Designing a minibinder for a Hymenobacter chemoreceptor zinc-binding domain

The binder covers a mostly helical surface on the chemoreceptor zinc-binding domain-containing protein from Hymenobacter. A strip of nonpolar side chains, flanked by charged ones, leads to a serine-rich patch and a short loop.

Target sequence: MSDDLKQEFDAARIKHMLFKSKLRSALFGSQTAEGPIRDPQQCAFGHWLTQRVLPDFGHLSESRELDRLHTQIHREASRLLDMHHAGQQDAAIAELTEINRLADQITRLLRTMEDSVRSGR

Starting binder, 70 residues: MSEEEREYLLYQLRDLISILELAERLIENSSGGNEEVASILIDIVDQALDIYDFAQEAEEEEEEEEEEED

Predicted complex (target, then binder):
Amino acid sequence: MSDDLKQEFDAARIKHMLFKSKLRSALFGSQTAEGPIRDPQQCAFGHWLTQRVLPDFGHLSESRELDRLHTQIHREASRLLDMHHAGQQDAAIAELTEINRLADQITRLLRTMEDSVRSGR
Amino acid sequence: MSEEEREYLLYQLRDLISILELAERLIENSSGGNEEVASILIDIVDQALDIYDFAQEAEEEEEEEEEEED
């Protein structure tokens, strides 16, 4: 187990938490950029998945599930932003519960994946 | 400010505190990747500014409502 891996997973946790915080800000009216919220390929966490996780740890079921959840959370986030712009702000905010559920799954999966990588895979 | 606005601000602040704790750990153990650290810090500052802007807008709305009640 290397300190570099700990740093990578901590950076990923920060990127994930900032995504969630920025989505909530946007639904409450912030002028934050929506591209990184809507598009997994503009997301810093998504870059880490594509450049590091899938190439190097893609044999782990946790890595494939993480990729699936990440795609799903961006799809849901984009839907909530669409609702917000269609004038359904209160409804979109109420549905942050689903975003929180997906975000918690990603957080738990990051912990499980880090443990698997530490044990030699 | 309203209860909903207070809950939002508290939620966002608690998230930011957690993010800062992770950033502290990241920086303590970092021997490279200055650009990644800088990028993360910029995003944190941007989010703190969003929280500030929300609080200012909530205060302005409350002041406008008080003026209309007369």

The binder's first helix lays I19 and L22 along the target's I14, M17 and L18, while its second helix adds I40 beside target A11 and I14. Binder Y8, Q12 and Q47 hydrogen-bond to the serine patch, target S21 and S25. Every structure, and every gain, loss or tie described here, is computed rather than measured. All substitutions are in the binder, and each variant is compared with the current lead, initially the starting design.

1. Does combining Y11E, I19E and D43N undermine what the current lead does well? Prediction: Yes, severely. In the lead, binder Y11 touches target R24 and hydrogen-bonds to N100, I19 rests against target M17 and L18, and D43 grazes target L18 and K22. The variant has no reliable modelled pose. A charge on the nonpolar strip at position 19 is a plausible cause, but the substitutions are not separated.

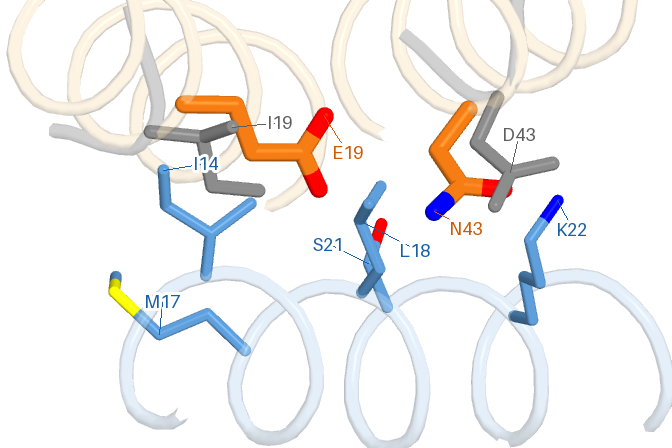
Binder D43N and I19E, overlaid on the earlier pose near target M17, L18 and K22, with old side chains gray, new ones orange and target residues blue. These views use one predicted model apiece and draw its polar contacts as dashes; some don't hold up in repeat predictions, and the text doesn't count them.

2. Do Q12R, I19M and L26Y together improve binding, or are they a liability? Prediction: A major liability. They replace the binder glutamine that bonds to target S21 and S25, the isoleucine against target M17 and L18, and the leucine against target Q7. Longer or bulkier side chains may not fit, but with no dependable pose the cause stays open.

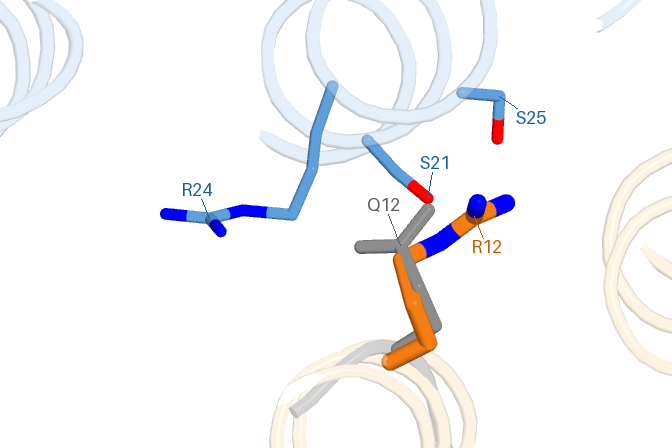
Binder Q12R, overlaid on the earlier pose beside target S21, R24 and S25.

3. Is S30T expected to strengthen, weaken or preserve binding? Prediction: It preserves it. Serine and threonine at this binder loop position both only brush target Q7. Elsewhere, binder D43 gains a salt bridge to target K22 and binder I44 meets target L18, without a net benefit. The lead is unchanged.

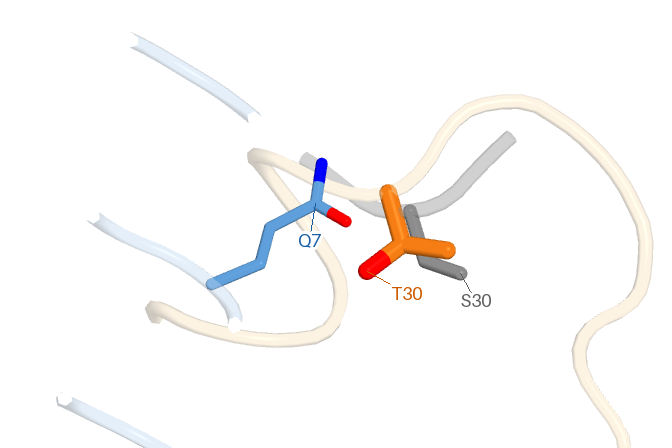
Binder S30T beside target Q7.

4. Would ordering I19V give a better binder? Prediction: No, a worse one. Valine still touches target M17 and L18, but with one carbon fewer it probably fills the space less well. Binder Q12 and Q47 each lose a hydrogen bond to target S21, and binder E4 leaves target F28, suggesting a shift in how the helices sit.

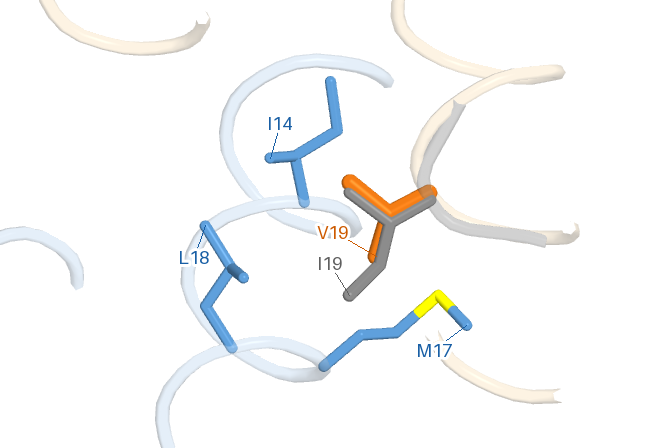
Binder I19V among target I14, M17 and L18.

5. What is the binding consequence of L26T? Prediction: Greatly reduced binding. Leucine lies against target Q7, whereas the shorter, more polar threonine only skims Q7, D10 and I14. Contacts shift elsewhere, with binder D50 trading its hydrogen bond to target S30 for a salt bridge to target K22. Leucine's nonpolar reach seems to help seat this end of the first helix.

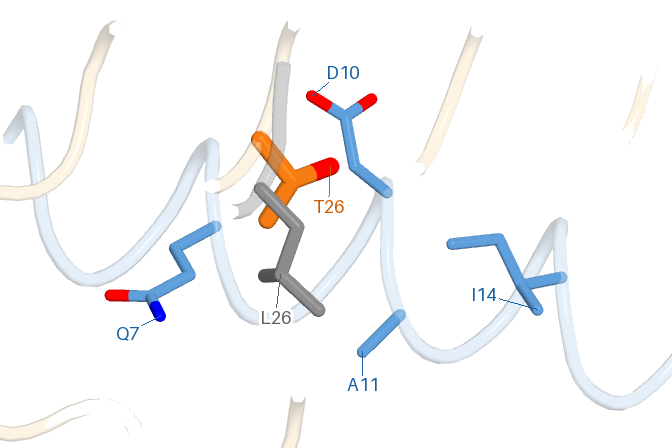
Binder L26T near target Q7, D10, A11 and I14.

6. Does F54W strengthen the binder's hold? Prediction: No, binding stays roughly where it was. Tryptophan keeps phenylalanine's contact with target F28 and adds a hydrogen bond to that residue's backbone. Either aromatic ring appears to serve, and the lead keeps F54.

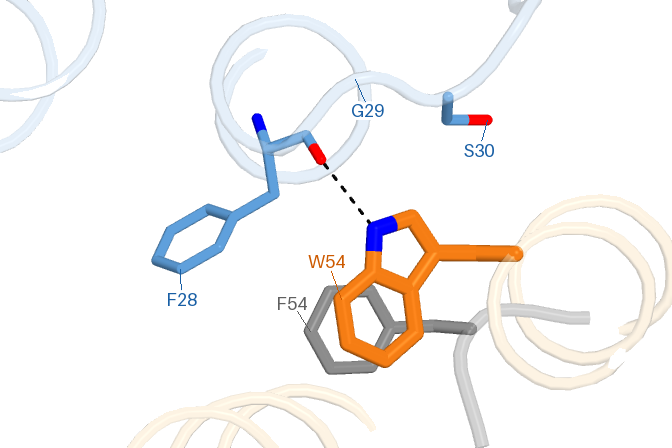
Binder F54W beside target F28, G29 and S30.

7. Does D50L undermine what the current lead does well? Prediction: No, it builds on it. On the second helix, aspartate's hydrogen bond to target S30 gives way to leucine's contacts with target S25, S30 and T32. Covering this uncharged patch with a nonpolar side chain probably costs less than stripping water from a carboxylate. D50L is carried forward in the new lead.

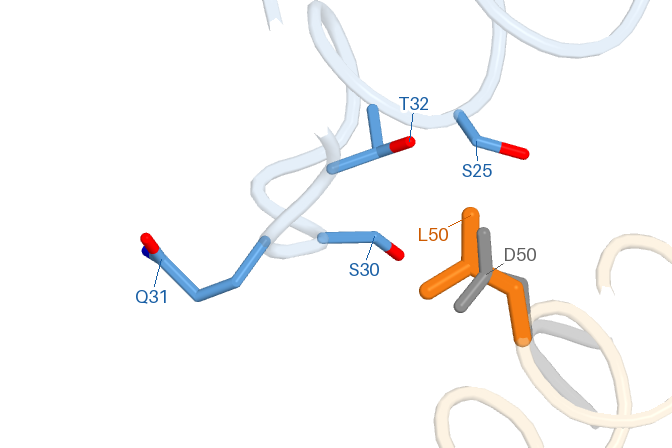
Binder D50L beside target S25, S30, Q31 and T32.

8. Do Y11E, E24D and E66A together improve binding, or are they a liability? Prediction: They improve binding. In the current lead, binder Y11 touches and hydrogen-bonds to target R24; glutamate keeps the contact and forms a salt bridge. Binder positions 24 and 66 have no lasting target contact before or after. Binder Q12 also gains a hydrogen bond to target R24, D15 meets target M17 and N29 meets target Q7, although L50 loses target S25 and T32. The charge pairing is the likeliest explanation, but it is not isolated. All three substitutions are carried forward.

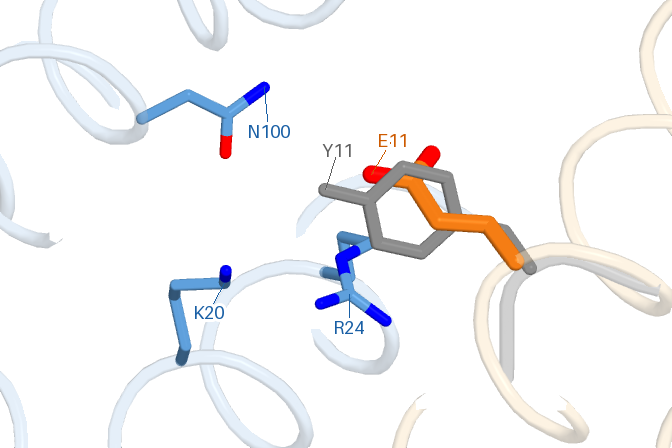
Binder Y11E near target K20, R24 and N100.

9. Is D43E expected to strengthen, weaken or preserve binding? Prediction: It preserves it. Both acids form a salt bridge with target K22. Glutamate gives up aspartate's contact with target L18, and binder I44 loses target I14, at no evident cost. The lead keeps D43.

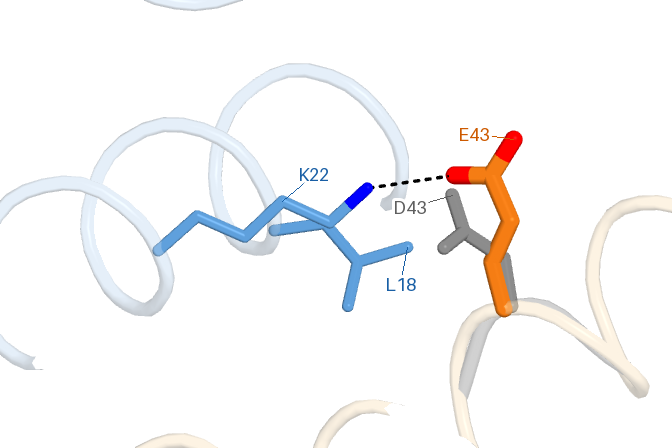
Binder D43E beside target L18 and K22.

10. Would ordering E4Q, D43E and E57R together give a better binder? Prediction: No, an equivalent one. Binder Q4 still touches target F28 and removes a negative charge near target D90. Binder E43 keeps the bridge to target K22, and R57 grazes target S30, where glutamate had no stable contact. Easing the apparent repulsion brings no gain in this combination, and none is kept.

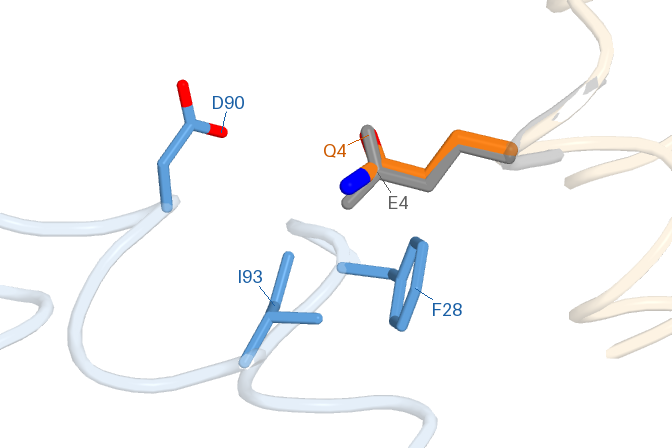
Binder E4Q near target F28, D90 and I93.

11. What is the binding consequence of Q12N? Prediction: Sharply reduced binding. Binder Q12 hydrogen-bonds to target S21, R24 and S25, and to the S21 backbone. Asparagine retains the bonds to the S21 and R24 side chains but loses S25 and the backbone. The same amide on a shorter stalk apparently cannot span the site.

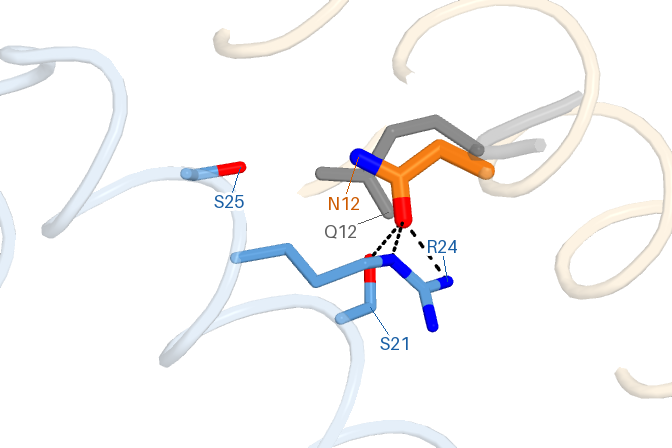
Binder Q12N among target S21, R24 and S25.

12. Do I27V, Q47L and E69N together strengthen the binder's hold? Prediction: No, binding stays about level. Binder positions 27 and 69 stay clear of the target. Leucine at 47 keeps glutamine's contacts with target L18, S21 and K22 but cannot make its hydrogen bonds to S21 and S25. Binder Q12 loses a bond to target S21 while binder D15 gains one. Nonpolar contact may compensate at position 47. The lead stands.

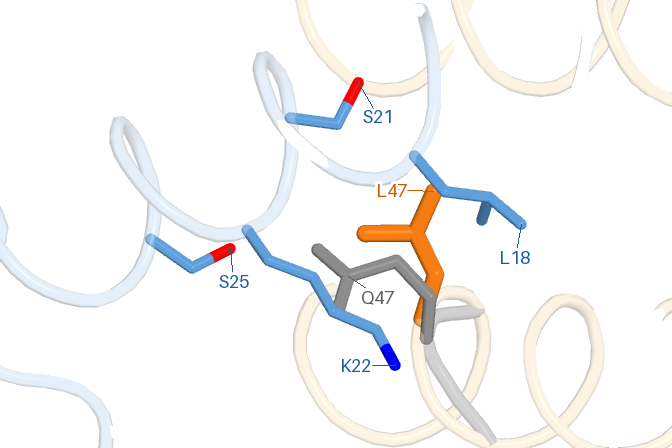
Binder Q47L among target L18, S21, K22 and S25.

13. Does E21R undermine what the current lead does well? Prediction: No, it keeps pace. Neither side chain at this first-helix position makes a lasting target contact, which probably explains why the charge reversal is neutral. It is not adopted.

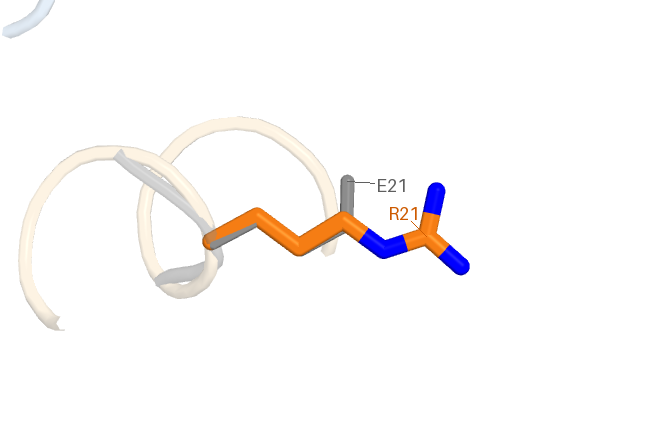
Binder E21R, with no target residue near enough to draw.

14. Does I44K improve binding, or is it a liability? Prediction: It is a serious liability. Binder I44 nestles against target I14 and L18. Lysine has no stable target contact, and the binder takes a different pose. Burying a charge against the nonpolar strip is probably too costly.

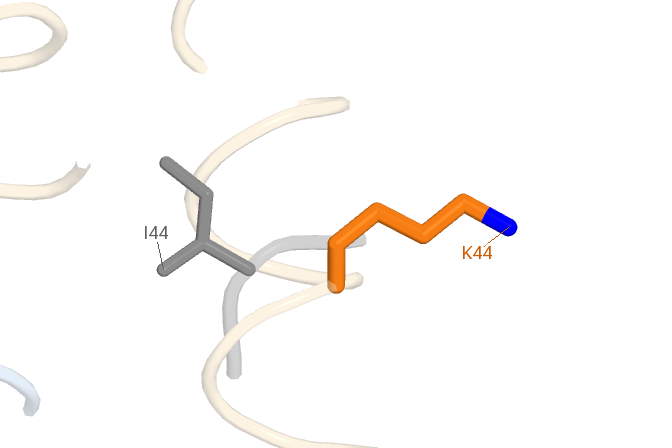
Binder I44K, with the old binder overlaid on the new pose and no target residue near enough to draw.

15. Is E57R alone expected to strengthen, weaken or preserve binding? Prediction: It preserves it. Glutamate has no persistent partner on the target, and arginine only brushes target S30. The position seems too peripheral to matter, and the lead keeps E57.

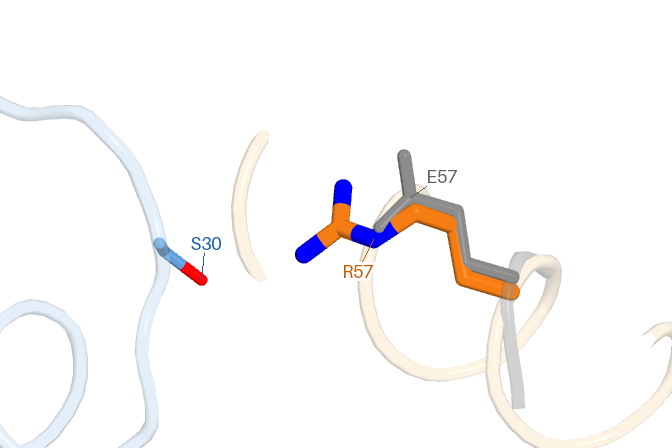
Binder E57R near target S30.

16. Would ordering S18E give a better binder? Prediction: No, a comparable one. Serine and glutamate both touch target M17, and the new charge finds no salt-bridge partner. It can presumably remain in water at the interface's edge. The lead keeps S18.

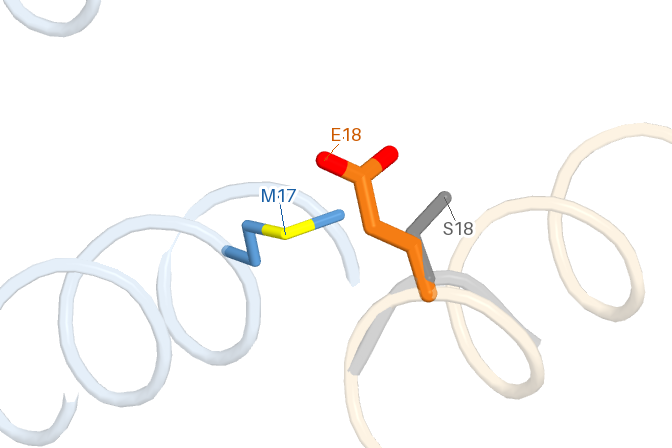
Binder S18E beside target M17.

17. What is the binding consequence of I42L? Prediction: Essentially unaltered binding. This swaps similar nonpolar side chains on the second helix, neither of which engages the target. The lead stays as it is.

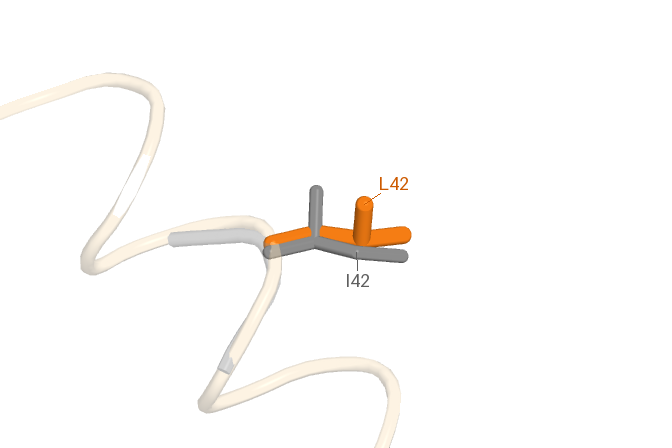
Binder I42L, with no target residue near enough to draw.

18. Do E4Q, S18E and D43E together strengthen the binder's hold? Prediction: No, binding is much the same. Binder Q4 keeps target F28 without the like charge near D90, E18 keeps target M17, and E43 keeps its bridge to target K22 while leaving L18. Substitutions tolerated in earlier variants do not add up to a gain, and none is adopted.

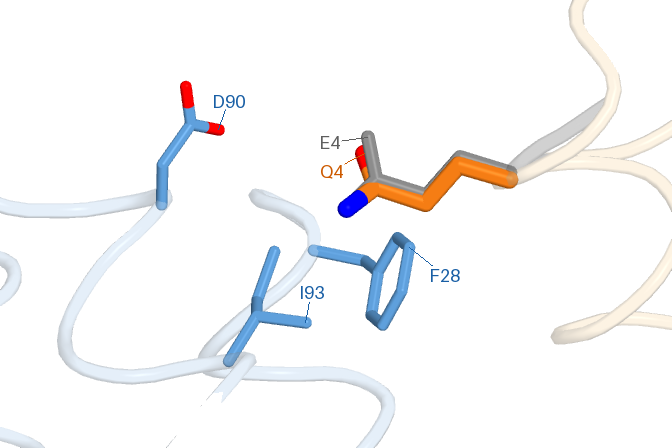
Binder E4Q near target F28, D90 and I93.

19. Does Q12Y undermine what the current lead does well? Prediction: Yes, substantially. Glutamine's hydrogen bonds to target S21, R24 and S25 disappear, and tyrosine merely grazes S21. Binder E11 also loses its close fit against target R24, and binder I19 loses target L18. The rigid ring probably cannot fit where the flexible amide does.

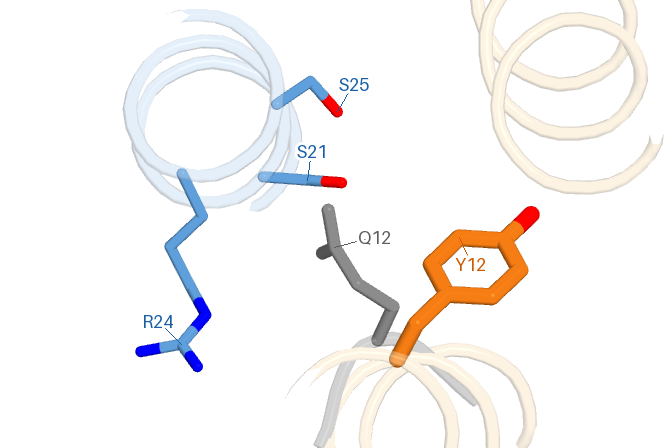
Binder Q12Y near target S21, R24 and S25.

The best design overall is variant 8, which carries Y11E, E24D, D50L and E66A. It is predicted to bind better than the starting design, with a confidently modelled interface.

Final binder: MSEEEREYLLEQLRDLISILELADRLIENSSGGNEEVASILIDIVDQALLIYDFAQEAEEEEEEEAEEED

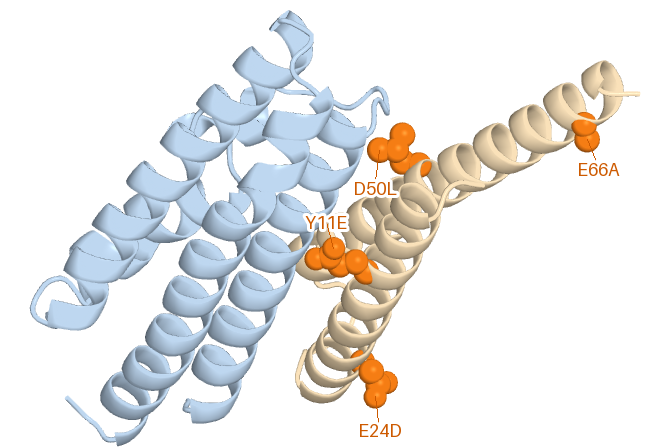
The whole final complex, with the target pale blue, the binder pale orange and side chains that differ from the start as orange spheres.

For this target, the predictions favor full-sized nonpolar side chains along the strip from Q7 through A11, I14 and M17 to L18: binder I19, L26 and I44, alongside L22 and I40, which are not varied. They favor glutamine at binder position 12, whose length and amide suit target S21, R24 and S25, and leucine over aspartate at position 50, beside the target's loop. An acid at position 11 facing target R24 belongs to the best design, though its own share is uncertain.

There is more freedom elsewhere. Either acid at binder position 43 pairs with target K22, phenylalanine or tryptophan at 54 suits target F28, and leucine at 47 is tolerated in the combination tried. Changes at the margins, such as binder positions 18, 21, 30, 42 and 57, offer little. The predictions argue against shortening binder I19 or L26, placing a charge against the nonpolar strip, and replacing Q12 with a shorter or bulkier side chain.